The target is a polymerase nucleotidyl transferase domain-containing protein from Vecturithrix granuli, and the sequence shown may be just one domain of it.

Target sequence: MPDTLTILRELKQLLQAHFPGDIQDVVLFGSQAAGSARKDSDYDVLIVLKRDYTWKRKKALRYVCYDIGLKYDIFLDIKIISFNELHYTIQGKNPVFIQALEHGVFA

The binder is an antibody Fv, with residues numbered sequentially along each chain.

Starting design: VH: EVQLVQSGAEVKKPGSSVKVSCKASGYDIAYYDIHWVRQAPGQGLEWIGYIDGYNGDTKYAQKFQGRVTLTSDKSTSTAYMELSSLRSEDTAVYYCARLAGDNPDDDVWGQGTTVTVSS VL: DIQMTQSPSSLSASVGDRVTITCRASEHVNNHVSWYQQKPGKVPKLLIYNADELVEGVPSRFSGSGSGTDFTLTISSLQPEDVATYYCQHESDDSSTFGQGTRLEIK

Modelled complex:
């Protein structure tokens, strides 16, 4: 199995291929990013989009992530936020996004 | 280039079924819904339903529930619409489409398939 | 199910006129309303998405507005090539609905 950063970079490349111009960041956070992961721990992943999104985009992004999860036999826990939500709405104040962006591993 | 290419025109008798194919190229159908829309001669656009390309889940307009079956095959990048118990009022051009949400580049229509139902 | 009712059903106007086509939803809807142009023998062409976003390459004389139940397509100065049938369309995560269409002609 490739290392975590290699998997994260593959995920970002695949997302960029399917959604050109919309993927700003793919960030691993939580225990896998901190190196404290237990056996079978989830991979907590934040996807930051350049544009606002609908149920359609959210669903498509999750399906790409599911395929990576199946390929490597891992569980991805996906959080999605747009640039506008992150910087111009209360949703960006959520500690989960703040912690991911401050301490996470960027692809 | 993203394209949806549909199967050729069909002439059918009342009471029979028709199956129209829609082959996608330039993108992975697994990550999108494919919608089906028809247009009778001189009439407006009428939504039939969609299929989720990843898991095969379907939604149908109430008018078509029970007569339409949507399927897809990821390995051949092809979606299908089957309409049964055909009547003369089913004569129409049938389109498959990937409909835009918040990205206009997602809006792609097949060329249409003419289905004619006559005795 | 949501119904989209267009007004007028047909319209005849002179080159240079301001043209307004309205679409009323049977209940309050989100702004996932699109406007399509269809010329005889052609597939529908997307003009406006998200109620008021103009598709790149569509002439700036086209605009969209509205929210809730009332949506409008406006052509600020009608041109001969704008002869077509226009459809509004609303989409949700489980259905789509087209208006009945508005046939636009030149006097």
């Amino acid at each position: 199995m490739p290392d975590t950063l290699t998997i994260l970079r593959e995920l970002k490349q695949l997302l960029q291929a399917h959604f050109p111009g919309d993927i700003q960041d793919v960030v691993l956070f939580g225990s896998q990013a901190a190196g404290s992961a237990r056996k079978d721990s989830d991979y907590d992943v934040l996807i930051v989009l350049k544009r606002d999104y609908t149920w359609k985009r959210k669903k498509a992004l999750r399906y790409v992530c599911y395929d990576i999860g199946l390929k490597y036999d891992i569980f991805l826990d996906i959080k999605i936020i747009s640039f506008n939500e992150l910087h111009y709405t209360i949703q960006g104040k959520n500690p989960v996004f703040i912690q991911a962006l401050e301490h996470g591993v960027f692809a | 280039e993203v394209q949806l290419v549909q199967s050729g025109a069909e002439v059918k008798k009342p009471g029979s079924s028709v199956k129209v194919s829609c082959k996608a190229s330039g993108y992975d159908i697994a990550y999108y819904d494919i919608h089906w829309v028809r247009q009778a001669p001189g009439q407006g656009l009428e939504w039939i339903g969609y299929i989720d390309g990843y898991n095969g889940d379907t939604k149908y307009a109430q008018k078509f529930q029970g007569r339409v079956t949507l399927t897809s095959d990821k390995s051949t990048s092809t979606a299908y619409m089957e309409l049964s118990s055909l009547r003369s009022e089913d004569t129409a051009v049938y389109y498959c489409a990937r409909l835009a949400g918040d990205n206009p580049d997602d809006d792609v229509w097949g060329q249409g398939t003419t289905v004619t139902v006559s005795s | 199910d949501i119904q989209m009712t267009q007004s007028p059903s047909s319209l005849s106007a002179s080159v240079g006129d301001r043209v307004t086509i309205t679409c009323r939803a049977s209940e309050h809807v989100n702004n996932h309303v699109s406007w399509y142009q269809q010329k005889p023998g052609k597939v529908p062409k997307l003009l406006i998405y998200n109620a008021d976003e103009l598709v790149e390459g569509v002439p700036s004389r086209f605009s969209g507005s509205g929210s809730g139940t009332d949506f409008t397509l406006t052509i600020s100065s009608l041109q001969p090539e704008d002869v077509a049938t226009y459809y509004c369309q609303h989409e949700s995560d489980d259905s789509s609905t087209f208006g009945q269409g508005t046939r636009l002609e030149i006097k």

The site centres on a target helix bearing W55, K56, R57, K59, Y63 and D67, along with H18 and neighbouring loops. All structures and binding effects here are predicted by computation, and none has been measured. Each variant is compared with the reference, the best design so far, which is initially the starting design.

What happens with heavy-chain Y31->S / light-chain H32->Q?

Result: The pair is predicted to destabilize the complex strongly. In the reference, heavy-chain Y31 lies against target H18, Y63 and V64 and hydrogen bonds to D67, while light-chain H32 meets target T54 and W55. The variant cannot be placed reliably on the target. Losing the rings is a plausible cause, but their effects cannot be separated.

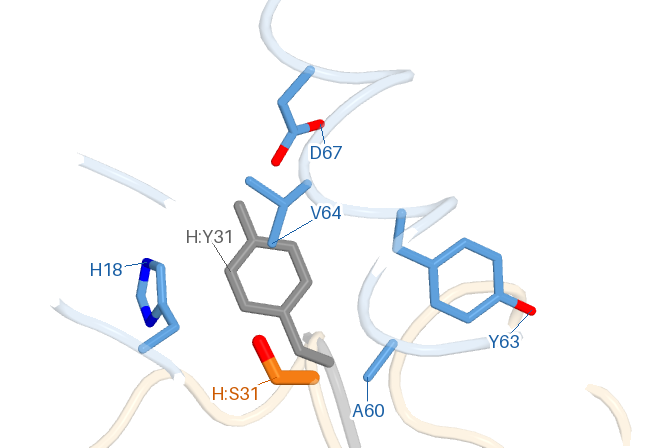
Heavy-chain Y31->S is overlaid on the earlier design's pose near target H18, Y63, V64 and D67, with the old side chain gray, the new one orange and target residues blue. These views use one predicted model apiece and draw its polar contacts as dashes; the description keeps to bonds found in a majority of the models.

How does light-chain S92->D fare?

Result: Predicted stability is essentially unchanged. Serine and aspartate both only graze target W55. Elsewhere, heavy-chain D102 gains a salt bridge to target R57 and the heavy-chain A100 backbone hydrogen bonds to target K56, while light-chain D93 leaves target W55. The reference stays.

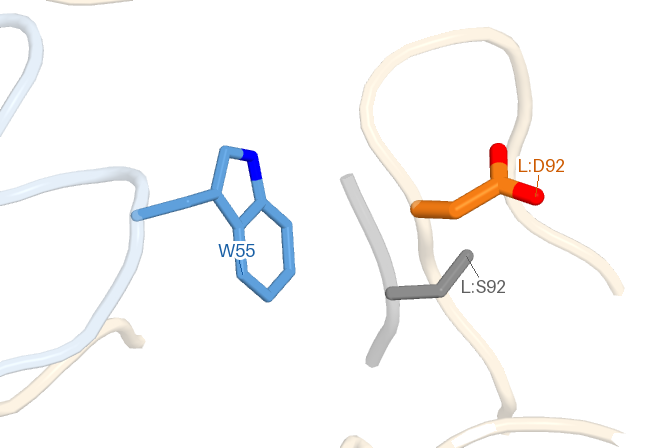
Light-chain S92->D is shown beside target W55.

And light-chain S92->L, at the same position?

Result: Leucine is predicted to destabilize the complex. It makes no lasting target contact, and light-chain D93 again leaves target W55. Since that loss is tolerated with aspartate, the contacts do not fully explain the outcome.

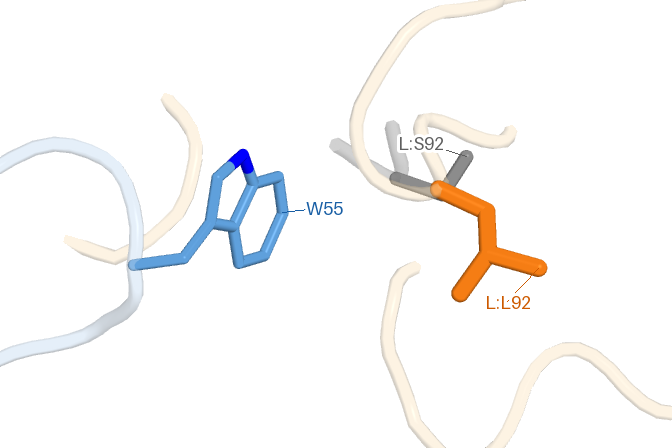
Light-chain S92->L is shown with target W55.

What does light-chain E91->G do?

Result: A large destabilization of the complex is predicted. The glutamate rests against target W55 and K56 and forms a salt bridge with that lysine. Glycine keeps none of this, and the hydrogen bond from the heavy-chain L99 backbone to target K56 also disappears. The acid probably helps hold the lysine between the antibody chains.

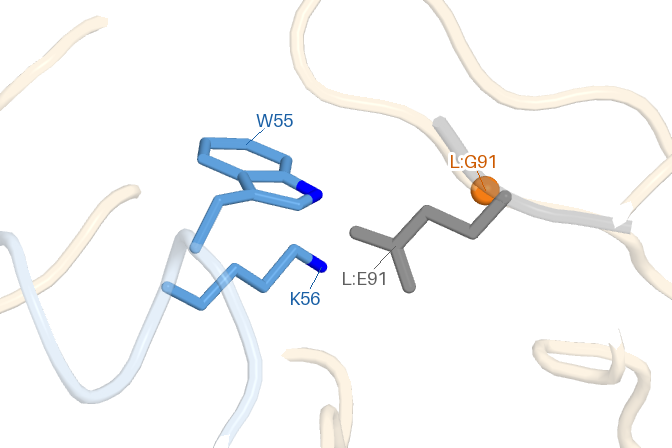
Light-chain E91->G appears with target W55 and K56.

What follows from heavy-chain D33->E / D52->T?

Result: Together they are predicted to destabilize the complex. Both original aspartates form salt bridges with target K59. Heavy-chain E33 keeps its bridge and also reaches target K56, and light-chain D93 gains one to target K59. Heavy-chain T52 still touches target Y63, but loses the hydrogen bond to it and the bridge to K59. The new charge pairs may not make up for the original arrangement, though neither substitution is tested alone.

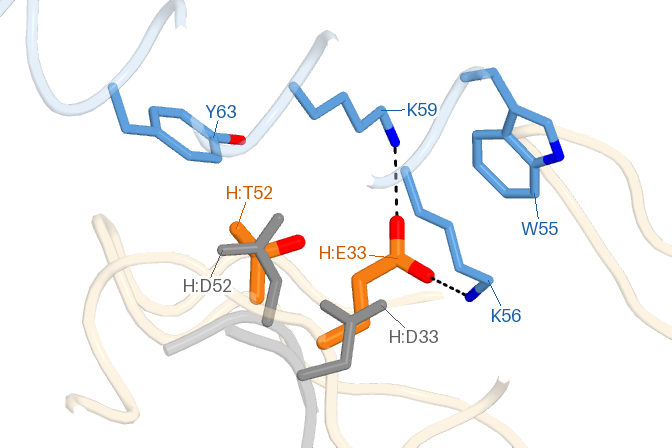
Heavy-chain D33->E / D52->T is drawn with target W55, K56, K59 and Y63.

How about heavy-chain Y54->I / N55->S?

Result: The complex is predicted to be strongly destabilized. Heavy-chain Y54 sits against target Y63 and Y66 and hydrogen bonds to D67, whereas heavy-chain N55 only brushes target Y63. No dependable binding geometry emerges for the variant. Isoleucine lacks both ring and hydroxyl, making it the likelier cause, but the serine may contribute.

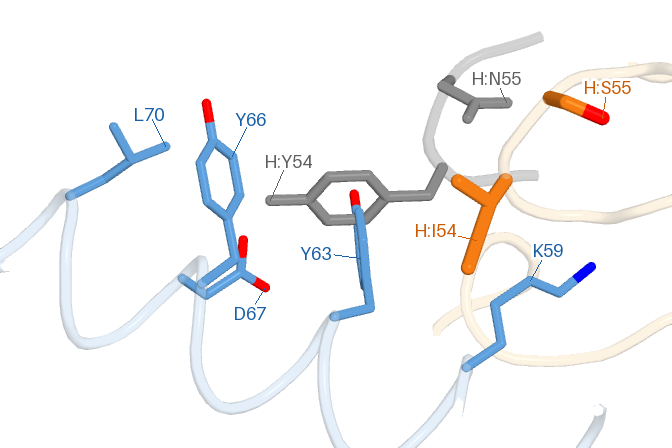
Heavy-chain Y54->I / N55->S is shown near target Y63, Y66 and D67.

What is the effect of heavy-chain Y31->H / G101->H?

Result: This variant is predicted to destabilize the complex. Heavy-chain H31 keeps contact with target Y63 and V64 and hydrogen bonds to H18 and D67, but no longer lies snugly against D67. Heavy-chain D28 also comes close to target D67, a potentially repulsive pairing. Heavy-chain H101 merely skims target T54 and K56, adding little over glycine. Either histidine could be responsible.

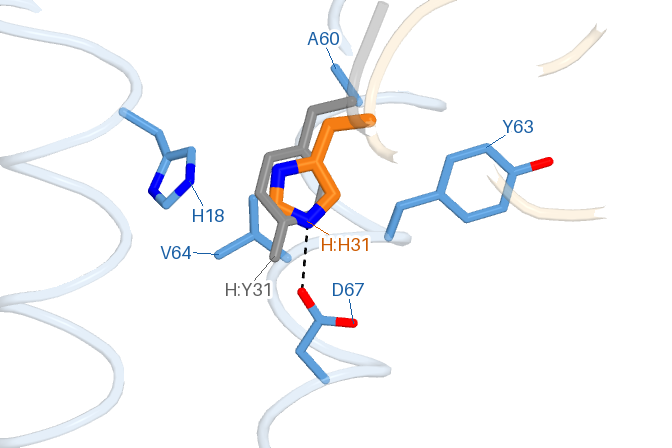
Heavy-chain Y31->H is shown among target H18, Y63, V64 and D67.

What happens with light-chain H32->M?

Result: Predicted stability stays about level. Methionine preserves the histidine's contacts with target T54 and W55 and extends to K56. A ring is apparently not essential here, but the added contact brings no clear benefit, so histidine remains.

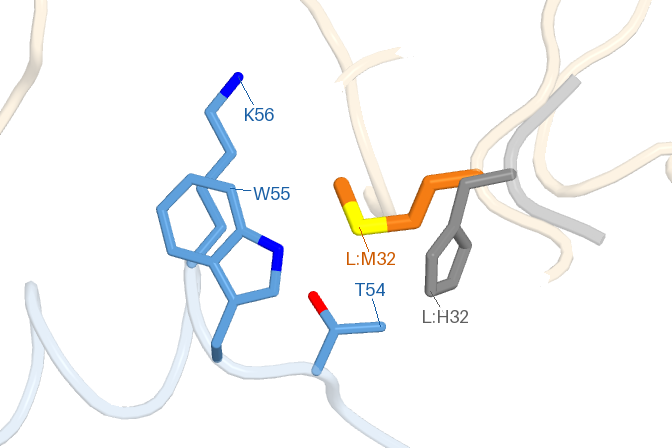
Light-chain H32->M appears beside target T54, W55 and K56.

What does light-chain E91->Y do?

Result: Tyrosine is predicted to destabilize the complex. It loses the salt bridge to target K56 and finds no stable contact, even with target W55. With both a tiny and a large neutral replacement faring worse, the glutamate's charge seems to matter.

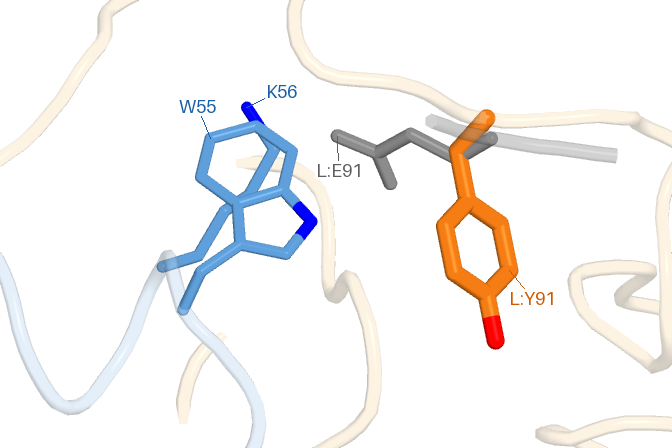
Light-chain E91->Y is drawn with target W55 and K56.

How does heavy-chain L99->I / D102->R fare?

Result: The prediction is that the pair greatly destabilizes the complex. Heavy-chain I99 loses the backbone hydrogen bond to target K56. Heavy-chain D102 contacts target Y53 and hydrogen bonds to the T54 backbone, whereas arginine holds no contact. A positive charge may be unwelcome near target R57, and the branched isoleucine may shift the loop, but the effects are entangled.

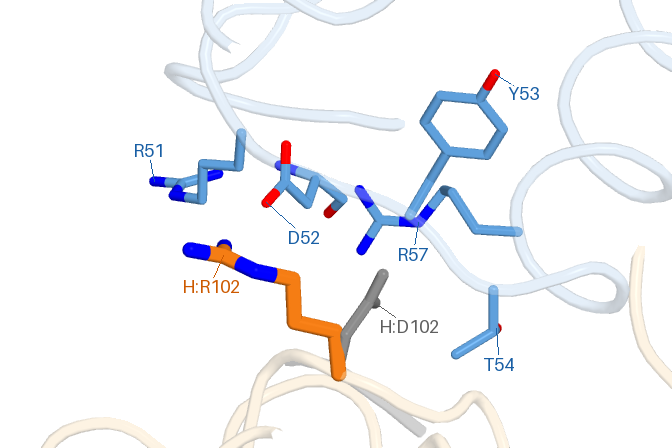
Heavy-chain D102->R is shown near target R51, Y53, T54 and R57.

What comes of light-chain N31->K / S92->D?

Result: No appreciable change in stability is predicted. Neither asparagine nor lysine at light-chain position 31 engages the target, and light-chain D92 again only grazes target W55. Both charges seem to sit at the margin of the interface, and neither is kept.

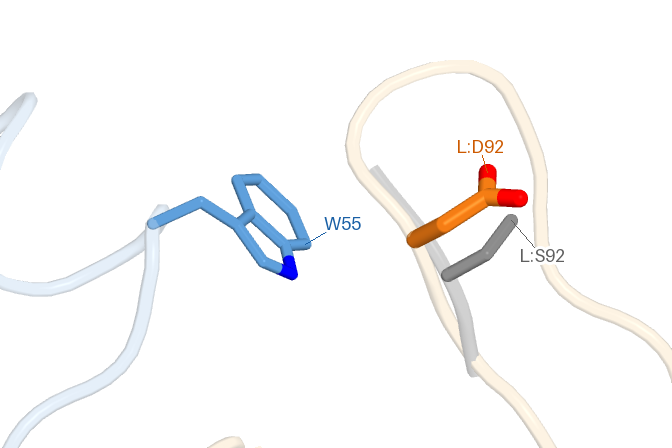
Light-chain S92->D is drawn next to target W55.

What about light-chain D93->E?

Result: This substitution is predicted to stabilize the complex, and the variant becomes the reference. Both acids lie against target W55, and glutamate's extra methylene may fit the indole ring better. Elsewhere, heavy-chain Y31 eases away from target D67, and heavy-chain N55 now hydrogen bonds to target Y63. The contacts alone do not settle the reason for the gain.

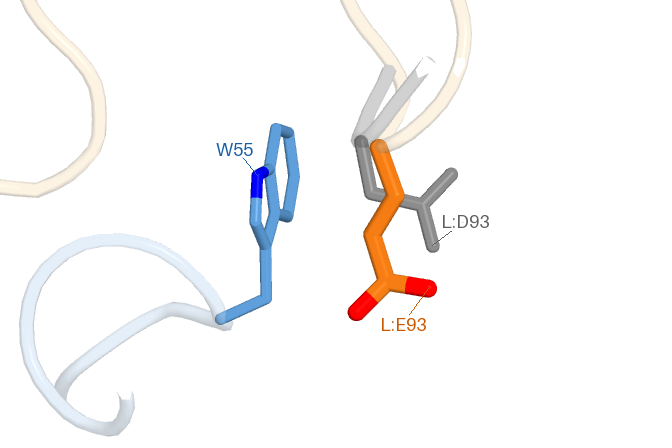
Light-chain D93->E is shown against target W55.

What is the effect of heavy-chain N55->I?

Result: Predicted stability matches that of the new reference fairly closely. Isoleucine trades the hydrogen bond to target Y63 for nonpolar contact with the same residue. A tyrosine offers both a hydroxyl and a ring, which may explain why either partner serves. Asparagine is retained.

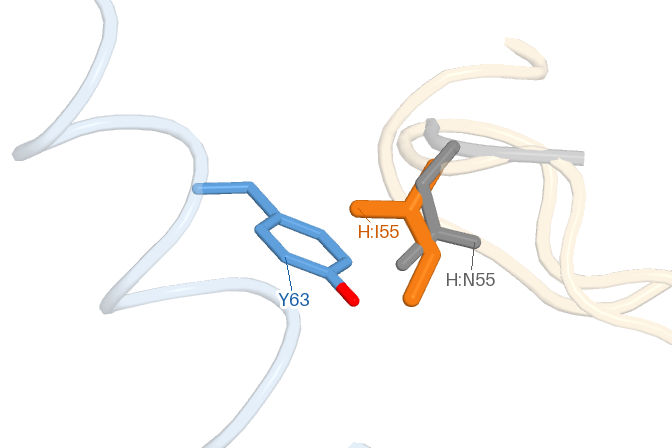
Heavy-chain N55->I appears beside target Y63.

What happens with heavy-chain D106->W / light-chain E93->D?

Result: The combination is predicted to destabilize the complex. Tryptophan gives up the salt bridge to target R57 and spreads across target F19, K56, R57 and A60. The heavy-chain D102 backbone gains a hydrogen bond to target R57, while heavy-chain N55 loses its bond to target Y63. Light-chain D93 still touches target W55, but this reversal undoes a favorable substitution, so the tryptophan's own effect is uncertain.

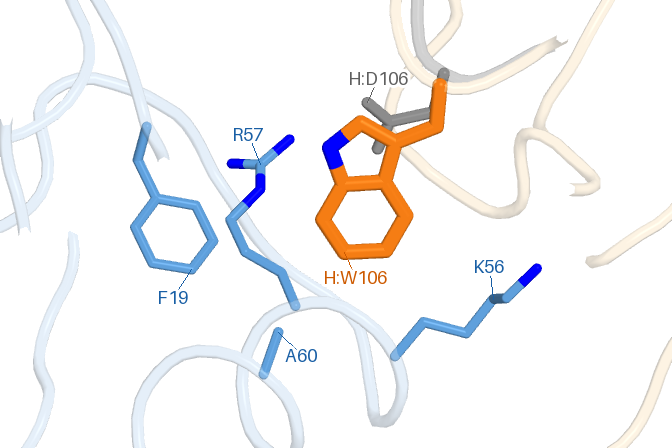
Heavy-chain D106->W is shown with target F19, K56, R57 and A60.

How does heavy-chain D33->Y fare?

Result: Destabilization of the complex is predicted. Tyrosine leans on target K56 and hydrogen bonds to K59, but the salt bridge to K59 is gone, as is the bond from heavy-chain N55 to target Y63. A neutral hydroxyl is probably a poorer partner for this lysine than a carboxylate.

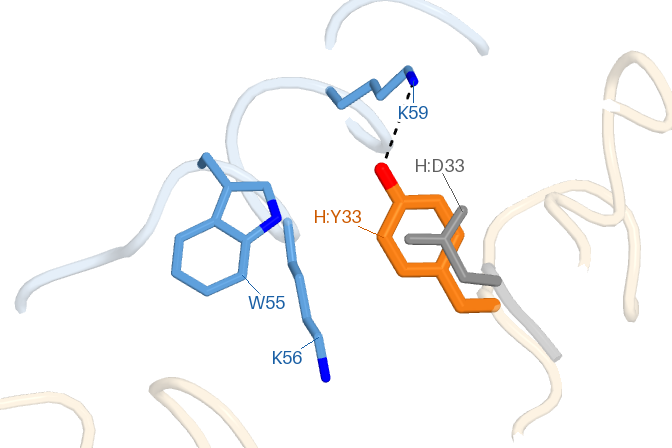
Heavy-chain D33->Y is drawn with target W55, K56 and K59.

What follows from heavy-chain A30->R / G101->L?

Result: The pair is predicted to stabilize the complex and is carried forward. Heavy-chain A30 only brushes target Y63, whereas arginine forms a salt bridge with target D67. Heavy-chain L101 settles against target T54, W55 and K56, where glycine makes at most glancing contact. Heavy-chain Y32 also gains contact with target F19, and heavy-chain D102 hydrogen bonds to the target R57 backbone. Both substitutions appear to take up unused opportunities, but neither can be credited alone.

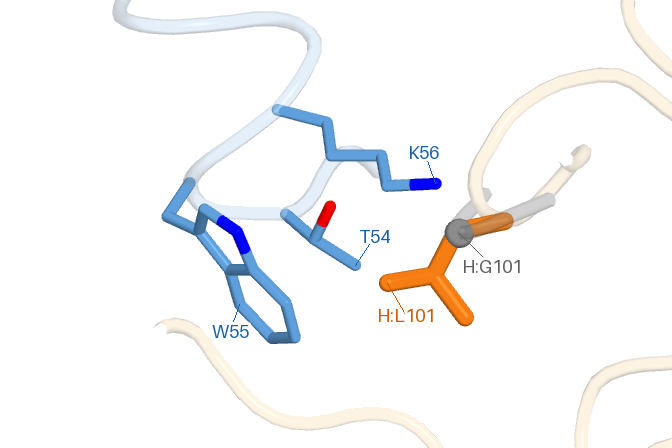
Heavy-chain G101->L is shown beside target T54, W55 and K56.

This variant is the best overall. It carries heavy-chain A30->R / G101->L and light-chain D93->E, and is predicted to form a far more stable complex than the starting design, with a confidently modelled interface.

Final design: VH: EVQLVQSGAEVKKPGSSVKVSCKASGYDIRYYDIHWVRQAPGQGLEWIGYIDGYNGDTKYAQKFQGRVTLTSDKSTSTAYMELSSLRSEDTAVYYCARLALDNPDDDVWGQGTTVTVSS VL: DIQMTQSPSSLSASVGDRVTITCRASEHVNNHVSWYQQKPGKVPKLLIYNADELVEGVPSRFSGSGSGTDFTLTISSLQPEDVATYYCQHESEDSSTFGQGTRLEIK

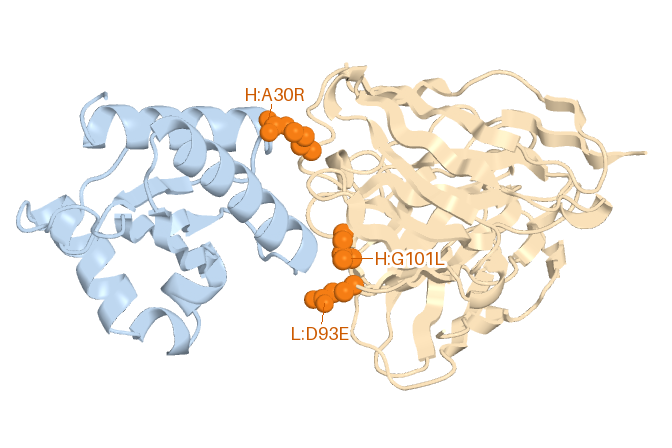
The whole final complex is shown with the target pale blue, the binder pale orange and side chains that differ from the start as orange spheres.

What, then, does this target want from a binder? The predictions favor acids facing its basic residues: light-chain E91 for target K56, and heavy-chain D33 and D52 for target K59, with the clearest evidence at light-chain 91 and heavy-chain 33. Heavy-chain D102 and D106 lie by target R57, although each is replaced only alongside another substitution.

Around target Y63 and D67, the predictions favor keeping heavy-chain Y31 and Y54, whose rings cover the helix while their hydroxyls can bond to the aspartate. They also favor light-chain E93 against target W55 and, as a pair, a basic heavy-chain R30 by target D67 with a nonpolar heavy-chain L101 over target T54, W55 and K56.

There is some latitude at light-chain 31 and 32 and heavy-chain 55, and light-chain 92 accepts aspartate but disfavors leucine. The predictions argue against shrinking the contact tyrosines, reversing the charge at heavy-chain 102, or trading a lysine's acidic partner for a bulky neutral ring.